The target is the S1 motif domain of polyribonucleotide nucleotidyltransferase from Chloroflexus aggregans.

Target sequence: GDIFLGKVVSIKPFGAFVNILPGKDGMVHVSELDEKRVENVEDVVSLGDEINVMVIDIDRNTGKISLSRR

Starting antibody Fv, with heavy (HC) and light (LC) chains each numbered sequentially: VH: QVQLVQSGAEVKKPGSSVKVSCKASGYTFTKHLMHWVRQAPGQGLEWIGVISPKSGRAAYNQKFKGRATITADKSTSTAYMELSSLRSEDTAVYYCARLDRLRGGAPRILGVWGQGTLVTVSS VL: QIQLTQSPSSLSASVGDRVTITCSASSSIMSIYWYQQKPGKAPKAWIYKTSNLYSGVPSRFSGSGSGTDYTLTISSLQPEDFATYYCQQLLEIPSTFGGGTKVEIK

This is the structural model for those sequences.
């Protein structure tokens, strides 16, 4: 539930991978990138961008961290 | 008007370090990412890393892990790239390049480049 | 890491020729970026997001592609187009460049 200033390290059609702590990456799904509908992830973030993100879920089985910029 | 001016050429011995500066002018330094790219003589372009000047947080090509340090000084609008433990294969022209990024619709490409800094590593 | 392979590595063509150079990615990517570099000078931004011409780039240049295969085309080669062209992906760290294509005028 905490907010981090994360750095975009990878951009995919379905969202962006964001480094939030050393060795800790999470994923911002395209639906979580903006209040408005995002058509193309590359139009709203670039490699190396820093964005404020909130942890919205951690999958206990995989350790996957889900993030939101909304 | 937008301009990146880099420090002058350097000749270094193996095992030493070099720190290249990149002074920005004509824009708000903290609103654009700064990339570093090098080019060995007669060779292609190789990406070193990127820094957000606002936060000072950088990310690196793992090839340079432990040797490259990218920093930014907001008060002087200057970015720096330091490369340690120099080897002959580090001989290259080193470039800083600003990512073009404006609100809405701006090109997201390395649109402004410094003039380059030749670093020669020889015995 | 995404490798970009440019082809050909060099070419020689006449003024007025149509020239096509390619950039192939080792995995599917959403877009590619192109730079022009003349000897002794820094690269210049040329084409962004696959097909958009950077400011000041002549309309004889175009870019296209998707997935792993991207092209830069010069519809009618001019003497000032002598340069090396590089593609770049700006989608994951480390960002990578193609090996370059040197275009020479006959």
């Amino acid at each position: 539930g905490d907010i981090f200033l994360g750095k975009v390290v990878s951009i995919k059609p379905f969202g962006a991978f964001v480094n939030i702590l050393p060795g800790k990456d999470g994923m911002v799904h395209v639906s979580e990138l903006d209040e408005k509908r995002v058509e193309n992830v590359e139009d709203v973030v670039s490699l190396g961008d820093e964005i404020n993100v909130m942890v919205i879920d951690i999958d206990r089985n995989t350790g996957k961290i889900s993030l939101s910029r909304r | 008007q937008v301009q990146l001016v880099q420090s002058g050429a350097e000749v270094k011995k193996p095992g030493s370090s070099v720190k290249v500066s990149c002074k920005a002018s004509g824009y708000t330094f903290t609103k654009h990412l700064m990339h570093w790219v090098r080019q060995a003589p007669g060779q292609g372009l190789e990406w070193i890393g990127v820094i957000s000047p606002k936060s000072g947080r950088a990310a690196y090509n793992q090839k340079f892990k432990g040797r490259a340090t990218i920093t930014a000084d907001k008060s002087t609008s200057t970015a720096y790239m330091e490369l340690s433990s120099l080897r002959s294969e580090d001989t290259a022209v080193y470039y800083c390049a600003r990512l073009d990024r404006l609100r809405g619709g701006a090109p997201r490409i390395l649109g402004v480049w410094g003039q380059g800094t030749l670093v020669t590593v020889s015995s | 890491q995404i490798q970009l392979t440019q082809s050909p590595s060099s070419l020689s063509a006449s003024v007025g020729d149509r020239v096509t150079i390619t950039c192939s990615a080792s995995s599917s990517i959403m877009s590619i970026y192109w730079y022009q570099q003349k000897p002794g000078k820094a690269p210049k931004a040329w084409i962004y997001k696959t097909s958009n011409l950077y400011s000041g780039v002549p309309s004889r240049f175009s870019g296209s592609g998707s997935g792993t295969d991207y092209t830069l085309t010069i519809s009618s080669l001019q003497p000032e187009d002598f340069a090396t062209y590089y593609c770049q992906q700006l989608l994951e760290i480390p960002s990578t460049f193609g090996g370059g294509t040197k275009v020479e005028i006959k």

All structures here are computational predictions, and every effect is calculated at the modelled interface rather than measured.

The first step changes L to I at LC position 90 and I to V at LC position 93, both in CDR-L3. Against the starting sequence, our initial working design, the pair likely loses on predicted binding. LC 90 still only grazes target I11 and L47, while LC 93 keeps its backbone hydrogen bond to target V9 and its packing against V9 and L47. The contacts do not explain the loss.

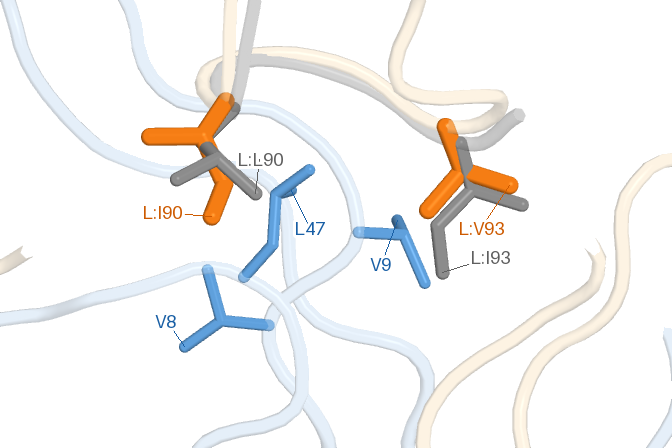
LC L90 to I and I93 to V near target V8, V9 and L47, with old side chains gray, new ones orange and target residues blue. Throughout, dashed lines are the polar contacts of just the one model drawn; only those that persist from model to model count as bonds in the text.

Next come L to A at HC position 99 in CDR-H3 and Y to D at LC position 33 in CDR-L1. Should these be adopted, the target is expected to be held far more weakly. HC L99 only brushes target S46, whereas LC Y33 hydrogen-bonds to target E42. The variant cannot be placed reliably. An aspartate facing that glutamate is a plausible cause, though neither substitution is tested alone.

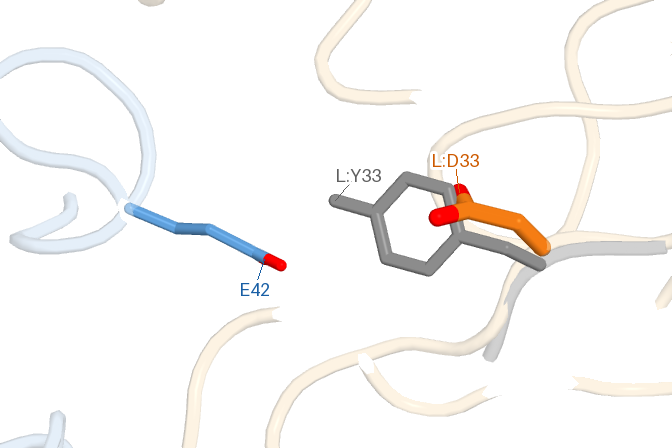
LC Y33 to D beside target E42, with the variant laid onto the earlier pose.

With S to K at LC position 95 in CDR-L3, predicted binding trails far behind that of the working design. The serine sits at the fringe of target L47, and the lysine variant has no dependable bound arrangement. A long, charged side chain may be hard to accommodate beside that leucine.

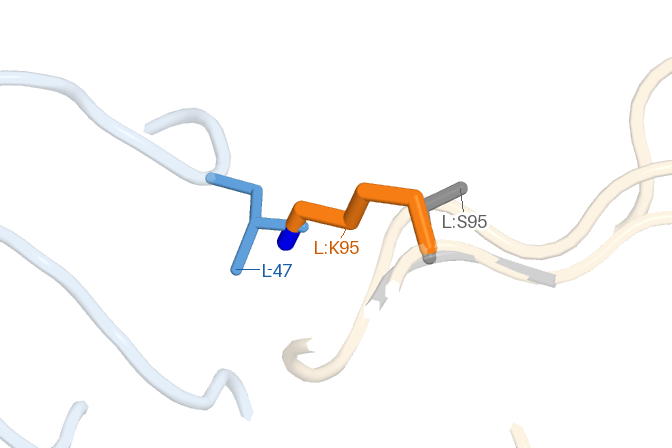
LC S95 to K near target L47, superimposed on the earlier pose.

In CDR-H2, a step combines S to W at HC position 52 with R to G at HC position 57. The pair roughly ties with the working design on computed binding and is not kept. Tryptophan lies against target E50 without the serine's hydrogen bond. Glycine retains the backbone bond to target K7 but gives up the arginine's packing and its bonds to target L5 and N19. The larger ring may offset those losses.

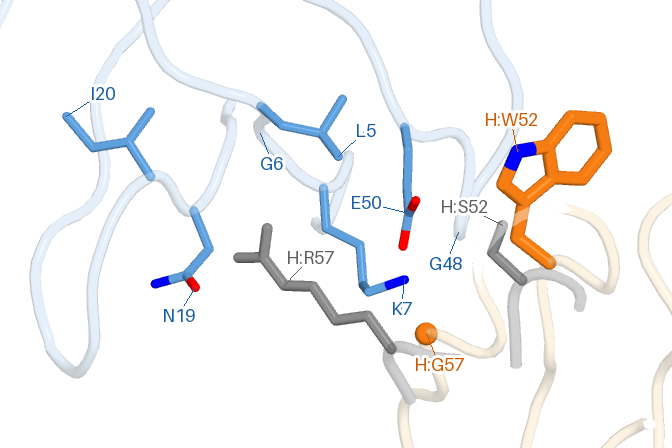
HC S52 to W and R57 to G among target residues including L5, K7, N19 and E50.

The following step makes S to Y at LC position 31 in CDR-L1 and L to S at LC position 90. If both are adopted, the modelled hold on the target weakens. Tyrosine trades the serine's hydrogen bond to target E42 for bonds to N40 and D43, and rests against all three. LC 90 remains peripheral. Elsewhere, HC R108 gains contact with target V45 and a salt bridge to D49, while LC M30 loses target P13. New contacts evidently need not add up to a better interface.

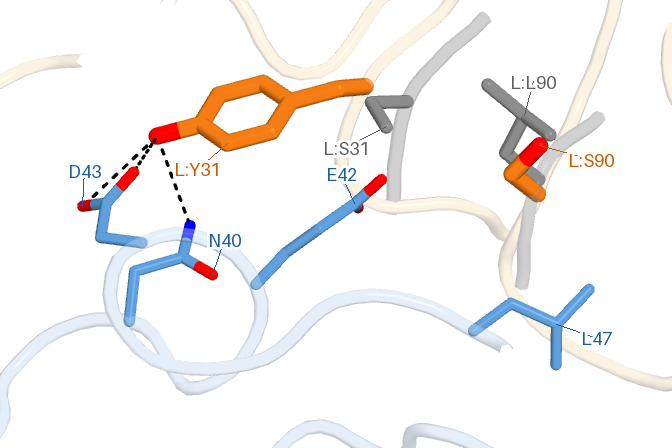
LC S31 to Y and L90 to S with target N40, E42, D43 and L47.

Now M goes to Y at LC position 30 in CDR-L1, and E to G at LC position 92 in CDR-L3. This variant's computed binding falls short of the working design's. Tyrosine covers target I11, K12 and P13 as methionine does, and also reaches E42. Glycine, however, forfeits the salt bridge to target K12 and the packing against S10, which seems the likelier source of the loss.

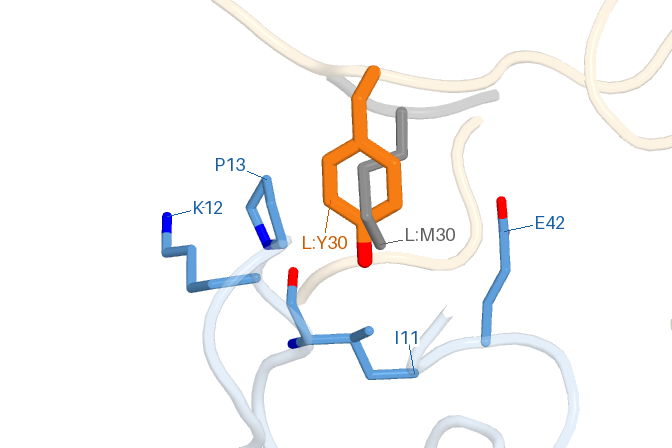
LC M30 to Y against target I11, K12, P13 and E42.

Another pairing is S to K at LC position 31 with I to W at LC position 93. Against the working design, it is predicted to lose heavily on binding. The original serine bonds to target E42, and the isoleucine fits against target V9 and L47. No trustworthy complex emerges for the variant. Tryptophan may overfill that hydrophobic patch, but the lysine could also contribute.

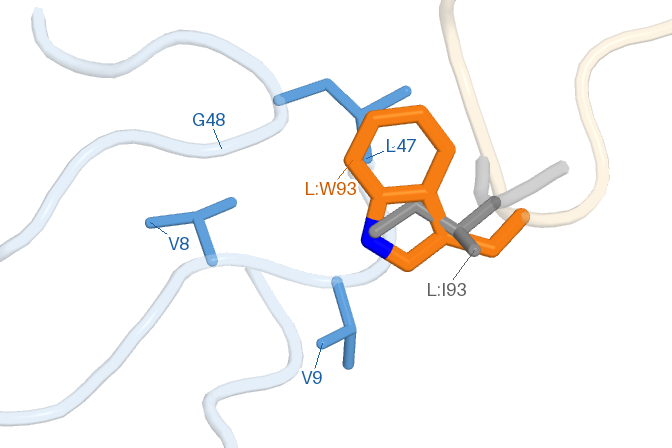
LC I93 to W with target V8, V9, L47 and G48.

Should L to V at LC position 91 in CDR-L3 be adopted, the target is predicted to be held about as tightly, so the leucine stays. Valine preserves the backbone hydrogen bond to target I11 but no longer packs against I11 or E42, while LC M30 picks up contact with E42. The leucine's packing appears dispensable, or at least replaceable by a neighbour's.

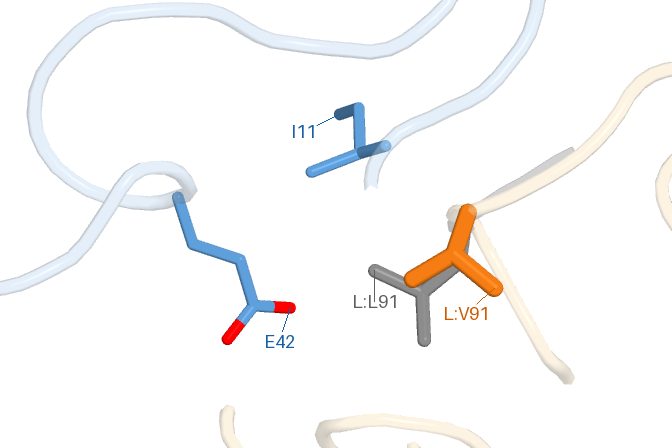
LC L91 to V beside target I11 and E42.

With L to W at LC position 91, modelled binding trails that of the working design. Tryptophan keeps both the backbone bond to target I11 and the packing against I11 and E42, yet LC S31 and Y33 lose their hydrogen bonds to target E42. The bulky ring probably disturbs the way CDR-L1 meets that carboxylate, so the cost shows up at other residues.

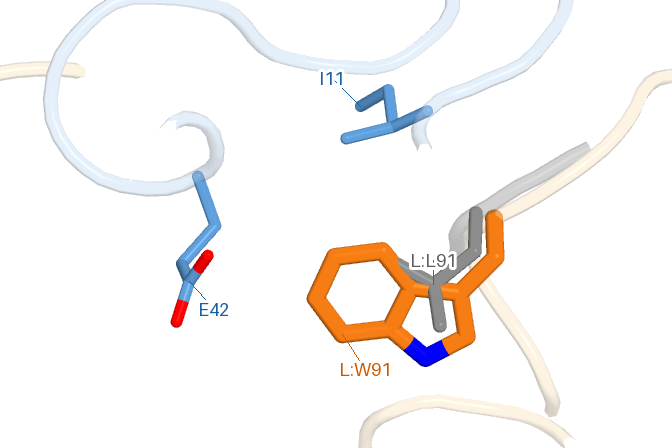
LC L91 to W beside target I11 and E42.

The next step joins L to W at LC position 91 with R to L at HC position 108 in CDR-H3. Relative to the working design, the pair likely loses by a wide margin in computed binding. The arginine hydrogen-bonds to target S46 and the backbone of E42 and D43, which a leucine side chain cannot do. The variant's placement is uncertain, but since tryptophan alone costs less, removing the arginine probably adds to the damage.

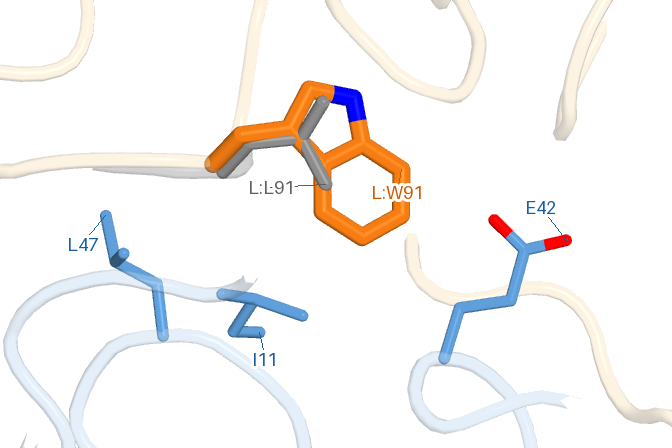
LC L91 to W with target I11, E42 and L47.

Charges enter CDR-L3 with L to K at LC position 90 and L to E at LC position 91. If they are adopted, the expected grip on the target is about the same, and they are not carried forward. Lysine, like leucine, only skims target I11 and L47. Glutamate keeps the backbone bond and packing with target I11 but leaves E42, which LC K49 now touches. Neither position seems to require a hydrophobic side chain, at least in this combination.

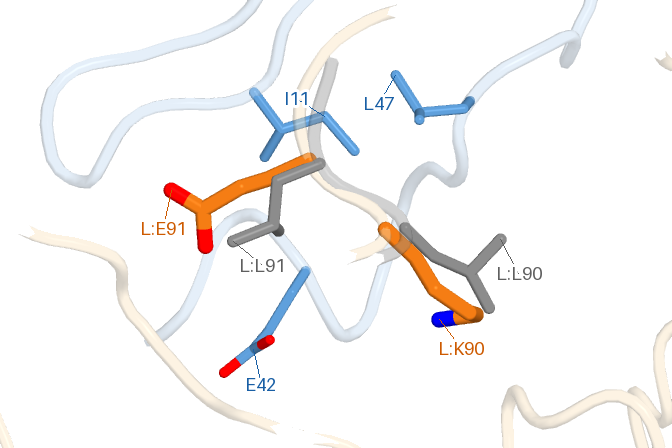
LC L90 to K and L91 to E near target I11, E42 and L47.

On the heavy chain, a step makes S to K at HC position 52 and R to P at HC position 101 in CDR-H3. Predicted binding surpasses that of the working design, and both substitutions are carried forward. Where serine engages only target E50, lysine forms a salt bridge with D49, bonds to the E50 backbone and still lies against E50. HC L33 also gains contact with target D49. The proline makes no persistent contact, replacing an arginine that hardly reaches target V44 and S46. A positive charge at this acidic pair is the natural explanation, though the proline may help by shaping its loop.

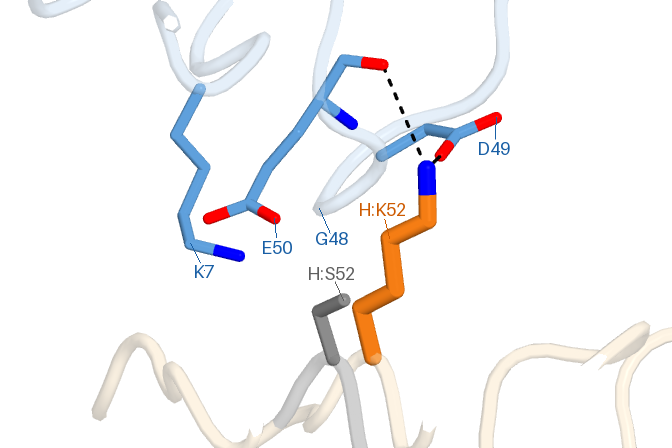
HC S52 to K with target K7, G48, D49 and E50.

Against this new working design, R to F at HC position 108 likely suffers a large loss in predicted binding. Here the arginine bonds to the backbone of target E42 and leans on S46. With phenylalanine, no convincing binding mode is found. An aromatic ring offers bulk but no donor for a backbone carbonyl, which suggests that the arginine's polar end matters.

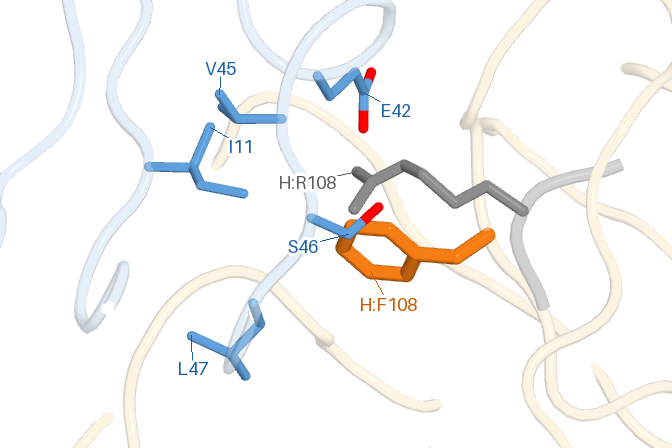
HC R108 to F among target I11, E42, V45, S46 and L47.

Should L to Y at HC position 33 in CDR-H1 be adopted, the target is expected to be held much more loosely. Leucine sits against target G48 and D49, and the tyrosine variant cannot be positioned with confidence. A glycine lets a partner approach the backbone closely, so there may be no room for the longer ring.

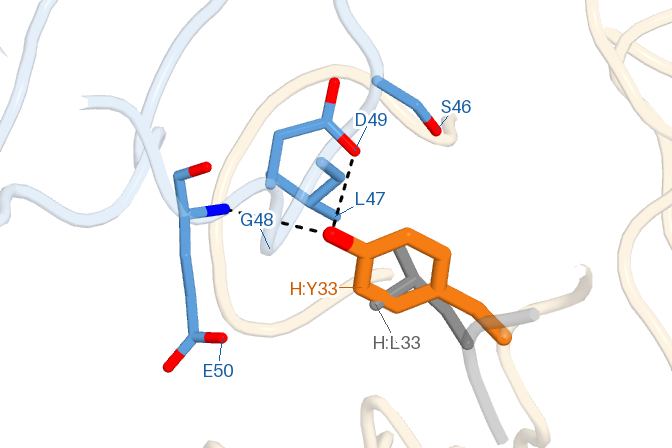
HC L33 to Y facing the target stretch from S46 to E50.

With S to H at HC position 55 in CDR-H2, computed binding exceeds that of the working design, and the histidine is kept. It hydrogen-bonds to target E50 as serine does, and adds packing against target L5 and E50. Nearby, HC A59 gains contact with target K7, while HC K52 loses its bond to the target E50 backbone. The imidazole seems useful because it covers more surface while remaining a polar partner.

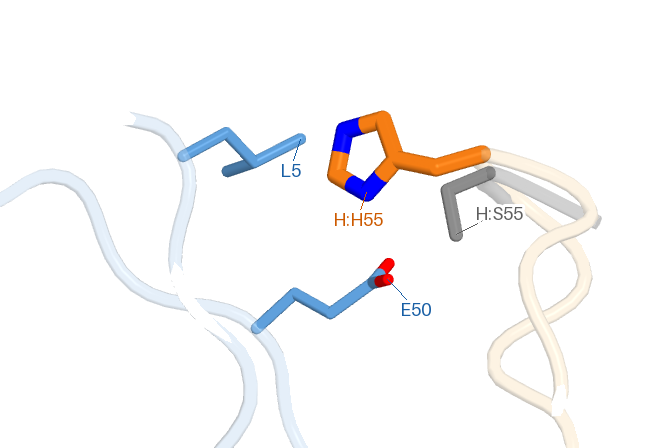
HC S55 to H beside target L5 and E50.

Against the updated working design, K to Y at LC position 49 in CDR-L2 likely loses on modelled binding. Both side chains pack against target E42, but only lysine makes a salt bridge with D43. The bridge between LC E92 and target K12 disappears too. This acidic patch appears to prefer a complementary charge to an aromatic surface.

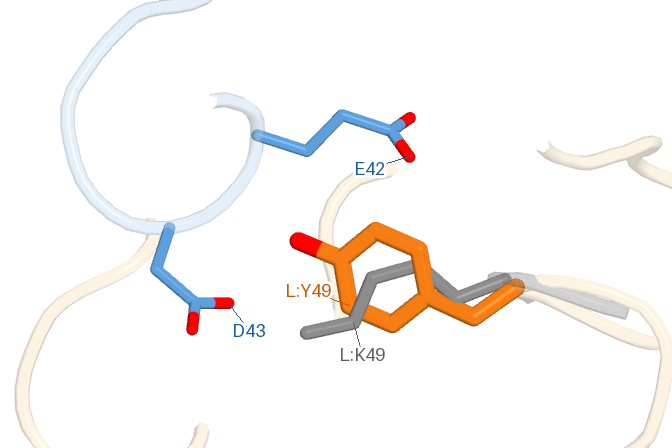
LC K49 to Y beside target E42 and D43.

If E to T at LC position 92 is adopted, the target is predicted to be held more weakly. Threonine makes a hydrogen bond to target S10 in place of the glutamate's salt bridge to K12. Together with the earlier glycine variant, this suggests that the charge pair is worth more than a short, neutral side chain can supply.

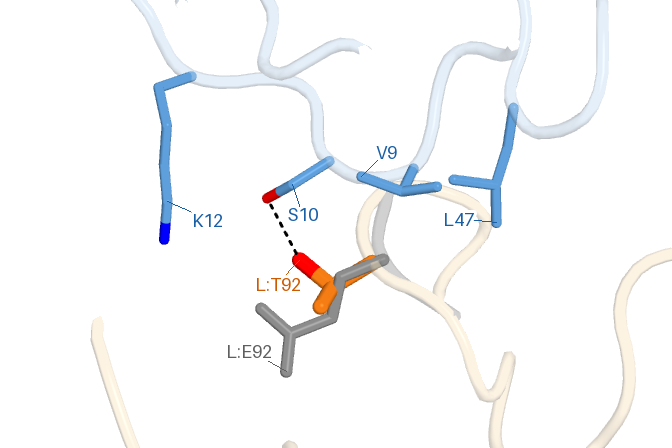
LC E92 to T with target V9, S10, K12 and L47.

A further step combines K to Y at HC position 52 with R to L at HC position 108. Predicted binding falls far below that of the working design. The lysine bridges to target D49 and packs against E50, and the arginine now bonds to the backbone of target D43. The variant gives no reliable complex, so the loss cannot be apportioned, but both substitutions remove a positive charge from an acidic surface.

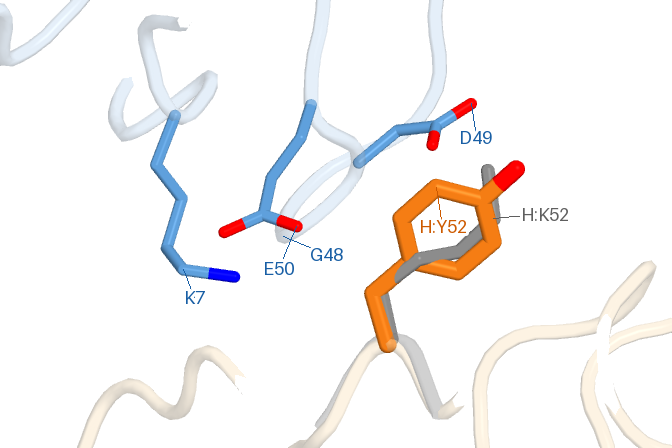
HC K52 to Y near target K7, G48, D49 and E50, overlaid on the earlier pose.

The best design overall carries S to K at HC position 52, S to H at HC position 55 and R to P at HC position 101, with the light chain unchanged. Its predicted binding is far better than that of the start, and its modelled interface is moderately confident.

Final sequence: VH: QVQLVQSGAEVKKPGSSVKVSCKASGYTFTKHLMHWVRQAPGQGLEWIGVIKPKHGRAAYNQKFKGRATITADKSTSTAYMELSSLRSEDTAVYYCARLDPLRGGAPRILGVWGQGTLVTVSS VL: QIQLTQSPSSLSASVGDRVTITCSASSSIMSIYWYQQKPGKAPKAWIYKTSNLYSGVPSRFSGSGSGTDYTLTISSLQPEDFATYYCQQLLEIPSTFGGGTKVEIK

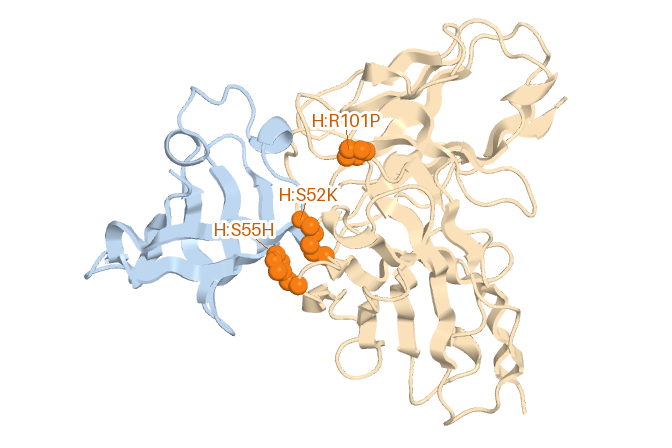
The whole final complex, with the target pale blue, the binder pale orange and side chains that differ from the start as orange spheres.

The predictions favor a binder that matches this target's charges and bonds to its exposed backbone. Around target D49 and E50, that means lysine at HC 52, seen here alongside proline at HC 101, and histidine at HC 55 for both packing and hydrogen bonding. Around target E42 and D43, they favor hydroxyl donors at LC 31 and 33, lysine at LC 49 and arginine at HC 108, where every variant with a replacement fares far worse. Target K12 is best met by glutamate at LC 92.

Between these polar sites, the models favor moderately sized side chains: leucine at HC 33 over target G48, and isoleucine at LC 93 against target V9 and L47, with the backbones of LC 91 and 93 bonding to target I11 and V9. LC 91 tolerates valine, or glutamate beside lysine at LC 90. The things to avoid are large aromatics at HC 33 and LC 91, probably also at LC 93, a lysine at LC 95, and trading a salt bridge for a neutral contact.